Nanobody recognition of a Beutenbergiaceae metal-binding domain protein

The target was a mycothiol-dependent maleylpyruvate isomerase metal-binding domain-containing protein from Beutenbergiaceae. The site considered here combined several helical segments with neighbouring loops, including a stretch near the C-terminus.

Target sequence, which may be one domain of the protein: MSADDDLRTGPRADLVAALRAARPTDPTLCEGWEARHLAAHVVLRERRPVQVALSMARSVDPTAGLADGARDAEGYARLVDQVEEGPSRLSPLEWAPVANVVEFLVHAADVRRGNGLPETQAELPEHLTTAVWRSVRPMATLRYRRSAARGGVGLVLVSPLARAVLARGERSAVLSGTPLELALWVSGRERASLATVEGPDDAVAAFLAAHTDLPPHLR

Starting nanobody (VHH) sequence: EVQLVESGGRLVRTGGSLRLSCAASGRTSSMLTYGWFRQAPGKEREVVAAILPRFGIMWHADFVKGRFTISRDNAKNTVYLQMNSLKPEDTAVYYCAASRQYSLSSRYYQYWGQGTQVTVSS

Modelled complex:
Amino acid sequence: MSADDDLRTGPRADLVAALRAARPTDPTLCEGWEARHLAAHVVLRERRPVQVALSMARSVDPTAGLADGARDAEGYARLVDQVEEGPSRLSPLEWAPVANVVEFLVHAADVRRGNGLPETQAELPEHLTTAVWRSVRPMATLRYRRSAARGGVGLVLVSPLARAVLARGERSAVLSGTPLELALWVSGRERASLATVEGPDDAVAAFLAAHTDLPPHLR
Amino acid sequence: EVQLVESGGRLVRTGGSLRLSCAASGRTSSMLTYGWFRQAPGKEREVVAAILPRFGIMWHADFVKGRFTISRDNAKNTVYLQMNSLKPEDTAVYYCAASRQYSLSSRYYQYWGQGTQVTVSS
Repeated sequence: MSADDDLRTGPRADLVAALRAARPTDPTLCEGWEARHLAAHVVLRERRPVQVALSMARSVDPTAGLADGARDAEGYARLVDQVEEGPSRLSPLEWAPVANVVEFLVHAADVRRGNGLPETQAELPEHLTTAVWRSVRPMATLRYRRSAARGGVGLVLVSPLARAVLARGERSAVLSGTPLELALWVSGRERASLATVEGPDDAVAAFLAAHTDLPPHLR
Repeated sequence: EVQLVESGGRLVRTGGSLRLSCAASGRTSSMLTYGWFRQAPGKEREVVAAILPRFGIMWHADFVKGRFTISRDNAKNTVYLQMNSLKPEDTAVYYCAASRQYSLSSRYYQYWGQGTQVTVSS
């Protein structure tokens, strides 16, 4: 399988594998979502408007409707099959977008880590690790730029691939881990990320306070 | 992160009209549903209307059909609730909310405004 083929299909396959190993009622890192809710989320996010419109016309909550039908093993298996199938429309210009790489890998971790942290940081093929790294840098810049600038504290991301200076400062906090662990931290899943924060005590404290003060998003 | 700010709530007489506004800012491109909810004293919060910007789909609860209309100004990232033929039963705090999912249930909405009071006198 070529790296380009794996970028297109591998992250979805990873999410499907995580969902198939889970029970429909297993918790996920998304508060209030069981595995069935996360699967329903992915299906509806990718659907053409027909199924959403039909649900809405019947005054049926599209997410709850799918998730309620997936409480038993048979309904859940059918819902996960829809996650695997993905969008039905083909386009001559379609490429596997890098943003979907991060989304699917993070959601696979949401399912797998719902009940605890793994012992070691996740390992990915180099092409997936590179794709995640390319996505996490702008995500982190957008999330932290304002708070880092206000505090005068520098912020550096460190992965095995590279370092990225997100904010300059006389003293810096360093957030370190594989690109996937960094993506989990930055996307609001820090309680279940193996990434670590290091640096002078005052810089680390300032960064953690700023991170805690950011409103929740990316659930 | 998304911030939502409601405005326009006030006292109106039965049969009157009112337009609520909700200005959305932040990472609004990832929001799949905007909704208006209301909560009267001693009652549970209930969905009034929802709009799915990607598809242009609008939904209204049966108790407001024909009287309330949800809409959105894409350029201004503002969601509106036009409320006509108001009844005393419509008295409540109205909340704008945003969801990363296609949903009508409040538990699936991650971002909420502060609320704006609508009072309908007899």

All structures and binding effects described here were computed, and none was measured. Residues are numbered sequentially along each chain, without an antibody numbering scheme. Each variant was made from the best design so far, called the reference, and compared with it. Every substitution was in the nanobody. The first reference was the starting design, which had no reliably predicted position on the target.

The first variant combined S103->F and Y111->F in CDR3 and was predicted to bind worse. Both substitutions removed a hydroxyl group, and the first also put a bulky ring in place of a small side chain. Neither this variant nor the reference could be placed with confidence, so no contact explained the difference.

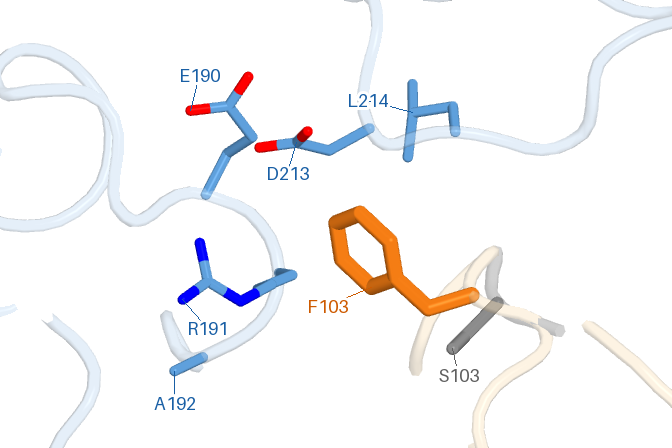
S103->F is shown with target E190, R191, D213 and L214, with the old side chain in gray, the new one in orange and the target residues in blue. These views use one predicted model apiece and draw its polar contacts as dashes; the text follows the consensus of the predictions, so the two can differ.

Together, L32->Q in CDR1, I57->V in CDR2 and Y108->L in CDR3 were predicted to be damaging. They made one hydrophobic position polar, shortened another and removed an aromatic ring from the third. The binding mode remained uncertain, and the loss could not be assigned to any one of them.

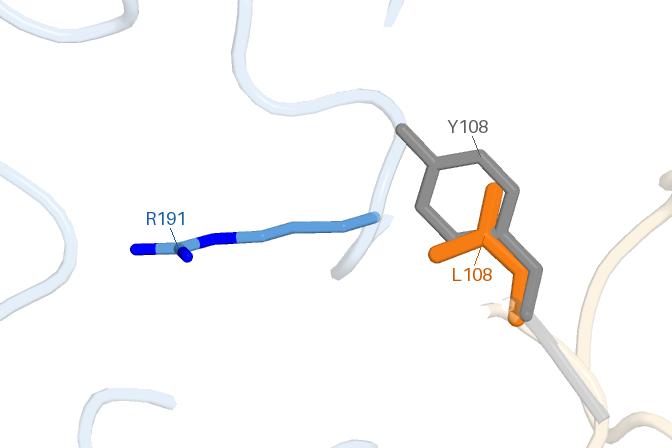
Y108->L is shown beside target R191, with the reference laid onto the variant's pose.

Pairing I57->V with Q101->N in CDR3 also gave worse predicted binding. Each substitution kept the character of its side chain while shortening it by one carbon. Reduced reach may have mattered, but there was no dependable interface against which to test that idea.

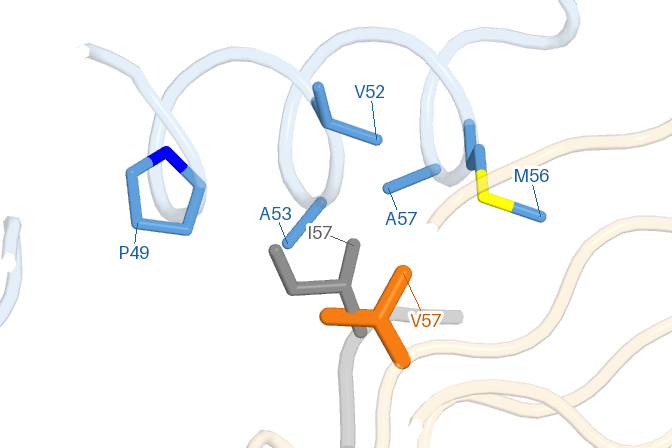
I57->V is shown with target P49, V52, A53, M56 and A57.

A variant carrying M31->K in CDR1 with Y102->F and Q110->D in CDR3 was predicted to bind worse. It introduced a positive and a negative charge and took the hydroxyl off a tyrosine. Its position on the target was again unresolved, and the starting design remained the reference.

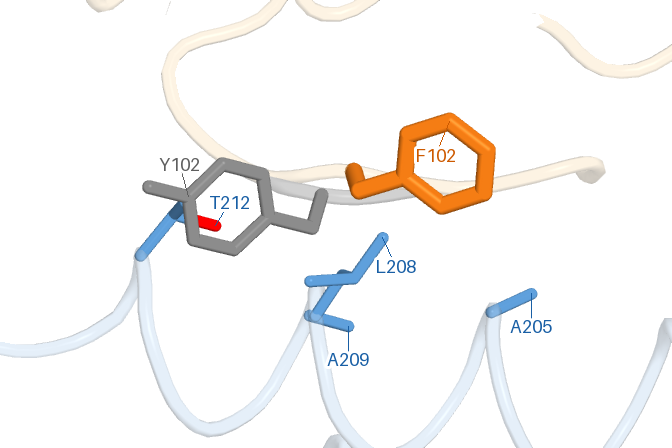
Y102->F is shown with target A205, L208, A209 and T212 in the variant's pose.

The set of F55->W in CDR2 with Y102->W and L104->K in CDR3 was predicted to be damaging. Two aromatic side chains grew larger, and a hydrophobic one became positively charged. This did not settle the nanobody into a defined orientation, so the structural cause remained unknown.

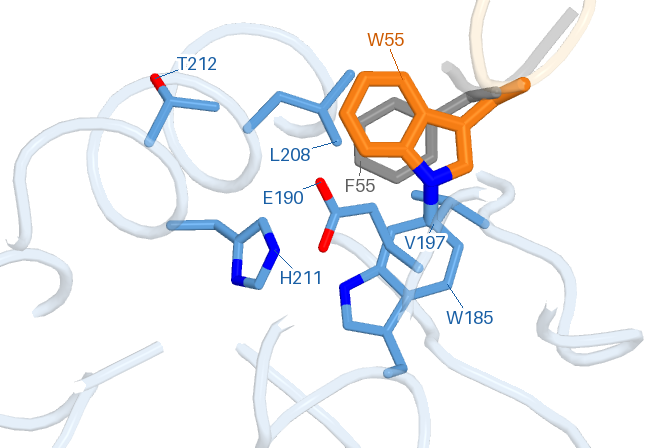
F55->W is shown with target W185, V197, L208 and H211 in the variant's pose.

With F55->L in CDR2 and R100->Y in CDR3, the nanobody was predicted to bind better, and this variant became the reference. It adopted a well-defined pose, in which L55 rested against target P49 and V52, a hydrophobic patch on a helix, and Y100 lay against target R219. A tyrosine ring can pack along an arginine side chain, whereas a second arginine would bring like charges together. That made position 100 a plausible source of the gain, although the two substitutions were not tested separately.

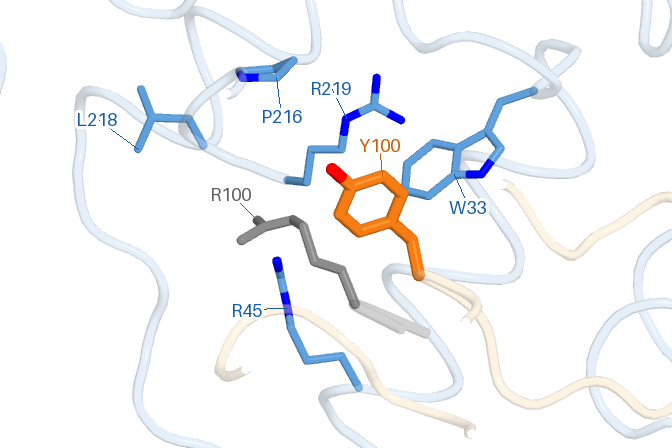
R100->Y is shown with target W33, R45, P216, L218 and R219.

R27->K in CDR1 and Y108->T in CDR3 were jointly predicted to be damaging. In the reference, R27 had packed against target P215 and hydrogen-bonded to target H217. Y108 had hydrogen-bonded to target H37 while lying against that residue and target A64. Neither replacement held a lasting contact, and the nanobody shifted on the target. Lysine keeps the charge of arginine but lacks its flat guanidinium group, and threonine keeps a hydroxyl without the ring or reach of tyrosine. Such partial likeness was apparently insufficient in this pair.

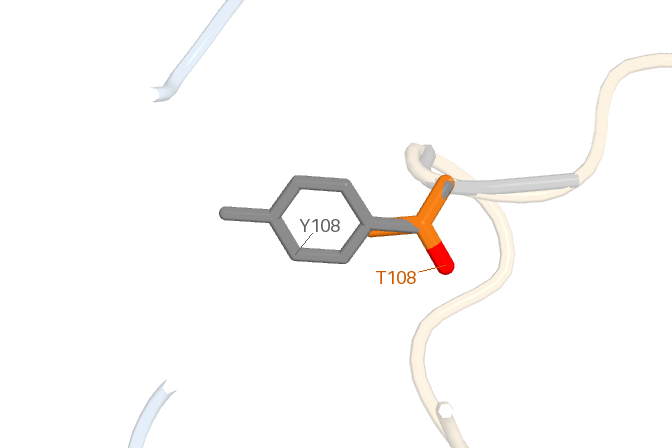
Y108->T is shown in the variant's pose, with no target residue near enough to be drawn.

Predicted binding was far worse when Y102->F and Y108->F were combined in CDR3. In the reference, Y102 had packed against target V52 and P62 and made backbone hydrogen bonds with target T63, while Y108 had engaged target H37 and A64. Only two hydroxyl groups were removed, yet the variant no longer had a reliable pose. Loss of the hydrogen bond to target H37 was one possible cause. The contacts did not explain any cost at position 102, since phenylalanine retains both the ring and the backbone.

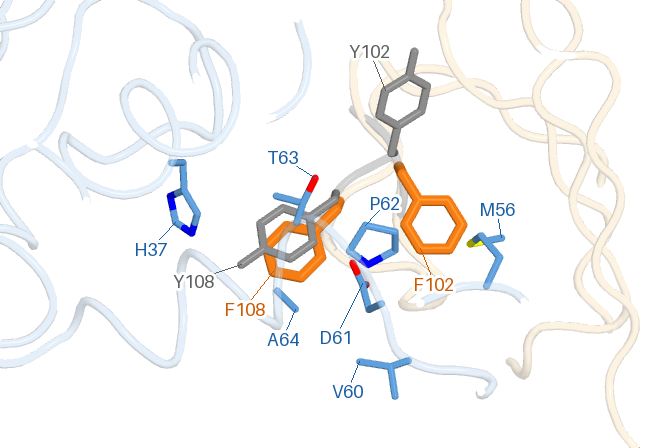
Y108->F and Y102->F are laid onto the reference's pose, with target H37, P62, T63 and A64.

The variant with M31->E in CDR1 and L104->F and S106->E in CDR3 was predicted to bind far better, and all three substitutions were carried forward. M31 had made no stable contact, whereas E31 formed a salt bridge with target R45. L104 had lain against target M56, S59 and D61. F104 kept those contacts and the backbone hydrogen bond to D61, and also reached target V60, as might be expected of a broader side chain covering a loop. Position 106 had no persistent partner before or after.

Elsewhere, nanobody I57 came to rest on target V52, and nanobody R54 approached the like-charged target R45, a repulsion that E31 may have softened. Charge pairing and fuller packing were both reasonable explanations for the gain, but their shares could not be separated.

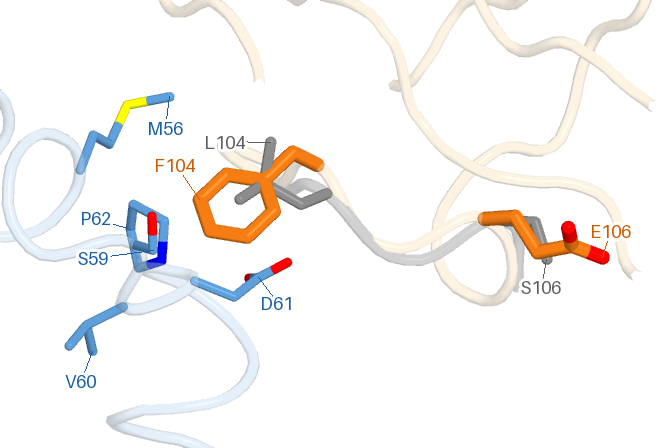
L104->F and S106->E are shown with target M56, S59, V60, D61 and P62.

The combination of L55->F in CDR2 with Y100->R and Y102->F in CDR3 was predicted to be severely damaging. In the reference, L55 had touched target P49 and V52, Y100 had packed against target W33 and R219, and Y102 had met target L44 and P62 while bonding through its backbone to target T63. The variant could not be placed with confidence. Returning a positive charge to the neighbourhood of target R219 was a possible cause, though any of the three substitutions could have contributed.

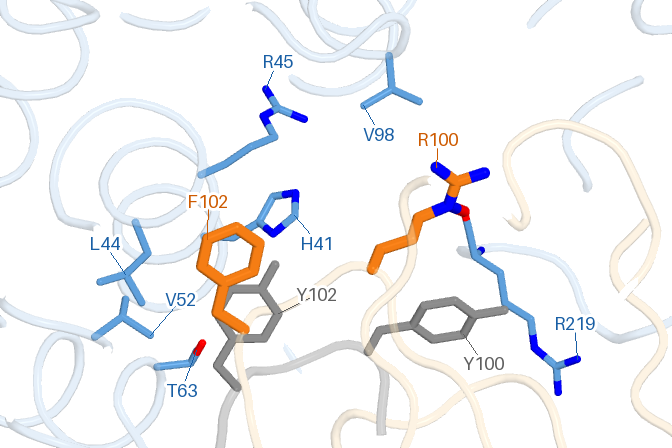
Y102->F and Y100->R are shown with target H41, L44, R45, T63 and R219.

R27->I in CDR1 together with L55->F in CDR2 was predicted to be advantageous, and the variant became the reference. R27 had packed against target P215, which I27 only grazed. F55 occupied the same patch as L55, on target P49 and V52, so that surface accommodated either hydrophobic side chain.

Other contacts rearranged. Nanobody E1, in the framework, gained a main-chain hydrogen bond with target D213, Y102 exchanged packing on target P62 for target H41, and Q101 stopped packing on target T63. The benefit may have come from this adjustment, since contacts at the substituted positions did not clearly account for it. The pose also survived the return of F55, which suggested that R100->Y had mattered more than F55->L in the earlier pair.

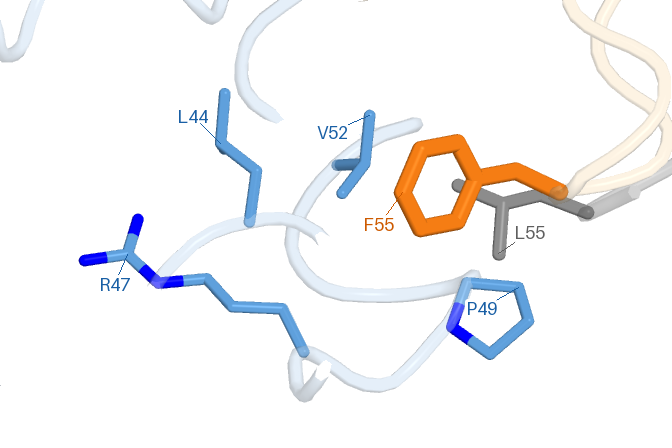
L55->F is shown with target L44, R47, P49 and V52.

A variant bearing L52->V in CDR2 with F104->R and Y111->M in CDR3 was predicted to bind far worse. L52 had leaned on target M56, and F104 had covered the same methionine along with the target loop from S59 to P62. Y111 had made no lasting contact. No dependable pose remained after the substitutions. Shortening one side chain and charging another could have disrupted the hydrophobic cluster around target M56, and the nearby acidic target D61 apparently offered arginine too little in return. An indirect effect of Y111->M could not be excluded.

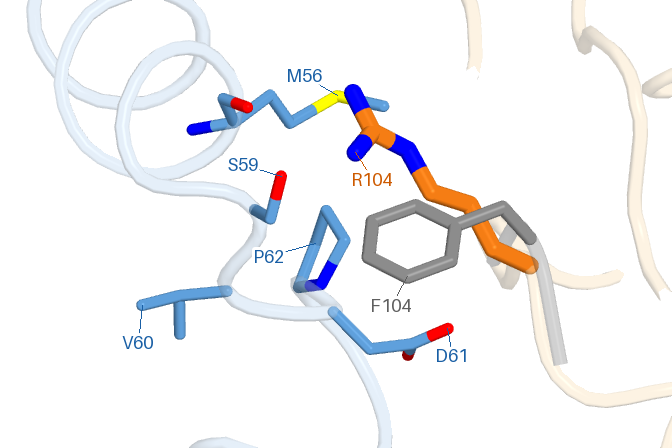
F104->R is laid onto the reference's pose, with target M56, S59, V60, D61 and P62.

The CDR3 pair Y100->R and Y102->F was predicted to be strongly damaging. In this reference, Y100 had hydrogen-bonded to the backbone of target P216 and rested on target R219. Y102 had packed against target H41, L44 and R45 and kept its backbone bonds with target T63. The variant lost its defined orientation. Position 55 was unchanged this time, so replacing the two tyrosines was enough to cause a large predicted loss, though their individual roles remained unresolved.

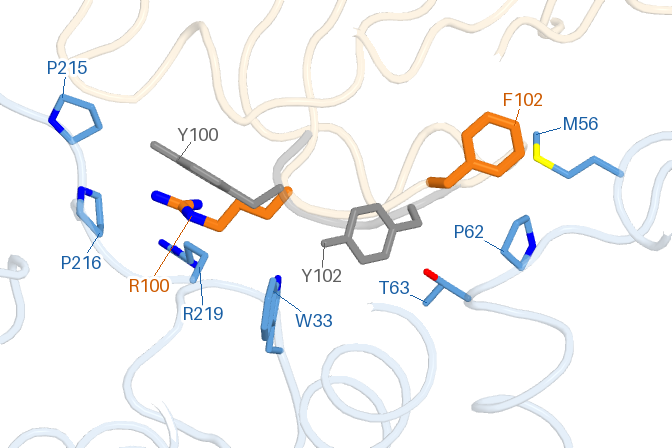
Y102->F and Y100->R are laid onto the reference's pose, with target W33, P62, T63, P216 and R219.

Far worse binding was also predicted for W59->L in CDR2 with Y102->H in CDR3. W59 had both packed against target M56 and hydrogen-bonded to its backbone, a double role that leucine cannot fill because its side chain has no donor. Histidine offered a smaller, more polar ring where Y102 had met target H41, L44 and R45. Either change might have loosened the interface, but the variant's placement was too uncertain to tell.

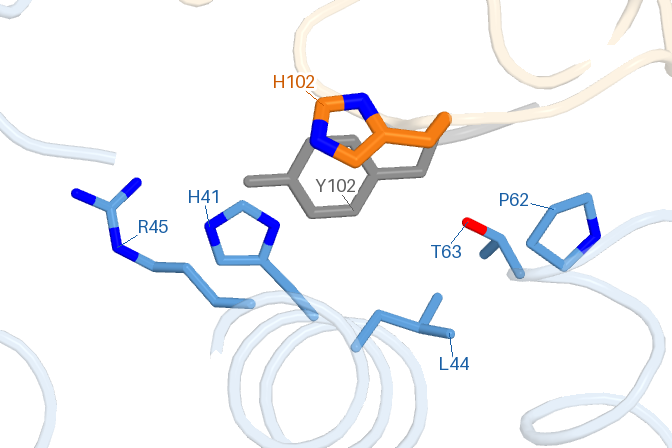
Y102->H is laid onto the reference's pose, with target H41, L44, R45, P62 and T63.

Three CDR3 substitutions, Y100->R, Q101->S and R107->K, were together predicted to be highly damaging. R100 lost the tyrosine's contacts with target P216 and R219 and only brushed target H41. Q101 had packed against target W33 and hydrogen-bonded to target T63, both of which the shorter serine scarcely reached. K107 did not maintain the salt bridge that R107 had made with target D68, despite carrying the same charge. The bond from nanobody E1 to target D213 and the packing of F104 on target P62 also disappeared, suggesting that the disturbance spread beyond the substituted residues.

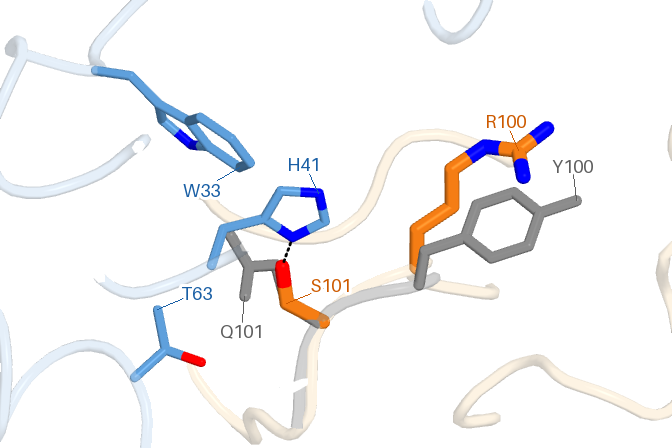
Y100->R and Q101->S are shown with target W33, H41 and T63 in the variant's pose.

With I27->T in CDR1 and Y100->D in CDR3, the nanobody was predicted to bind far worse. The light touch of I27 on target P215 was lost, as were the contacts of Y100 with target P216 and R219. Neither new residue found a stable partner, and the nanobody took up a different pose. Aspartate might have been expected to pair with target R219, but it did not. Position 100 therefore seemed to depend on the size and hydrogen-bonding reach of tyrosine as well as the absence of a positive charge, although I27->T may have shared in the loss.

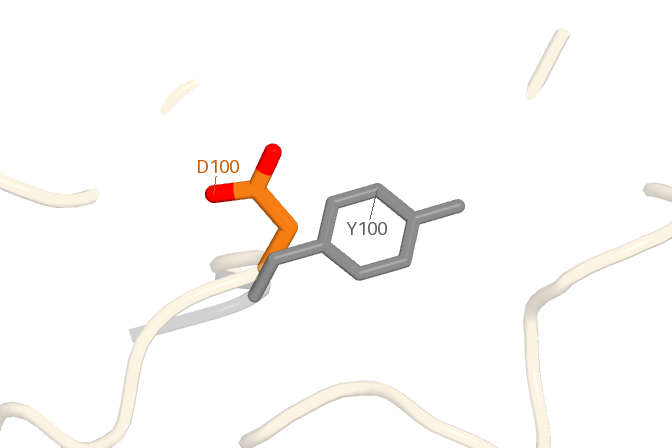
Y100->D is shown in the variant's pose, with no target residue close enough to appear.

The best design overall was the reference established by R27->I and L55->F, and it was predicted to bind far better than the start. Its net differences from the start were R27->I, M31->E, R100->Y, L104->F and S106->E.

Its sequence: EVQLVESGGRLVRTGGSLRLSCAASGITSSELTYGWFRQAPGKEREVVAAILPRFGIMWHADFVKGRFTISRDNAKNTVYLQMNSLKPEDTAVYYCAASYQYSFSERYYQYWGQGTQVTVSS

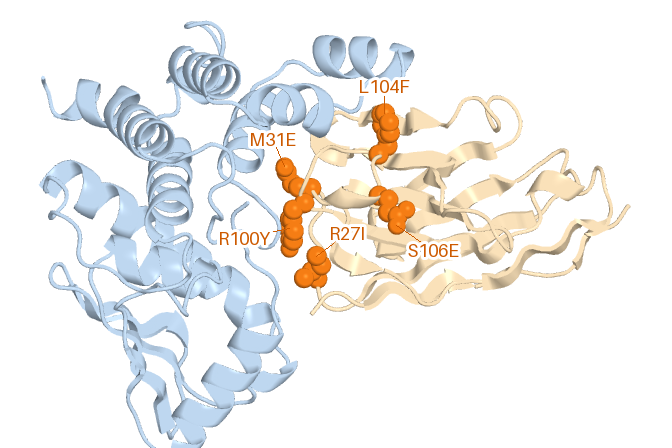
The whole final complex is shown with the target in pale blue, the nanobody in pale orange and the side chains that differ from the start as orange spheres.

The predictions favored a binder whose CDR3 spread aromatic side chains across the site: Y100 against target P216 and R219, Y102 against target H41, L44 and R45, F104 over target M56 and the following loop, and Y108 against target H37, T63 and A64. Polar contacts lay between them. Nanobody Q101 and the Y102 backbone bonded to target T63, S103 and S105 bonded to target D61, and R107 paired with target D68. In CDR2, the favored arrangement was a hydrophobic face, with L52, I57 and W59 around target M56 and phenylalanine or leucine at position 55 on target P49 and V52. In CDR1, it included glutamate at position 31 opposite target R45.

The predictions disfavored variants with a charge of either sign at nanobody position 100, a positive charge at 104, smaller side chains at 52, 57, 59 or 101, or lysine at 107. The same held for every replacement tried for Y102 or Y108, even phenylalanine. Because substitutions were always made in groups, these preferences were inferences from combined effects and modelled contacts.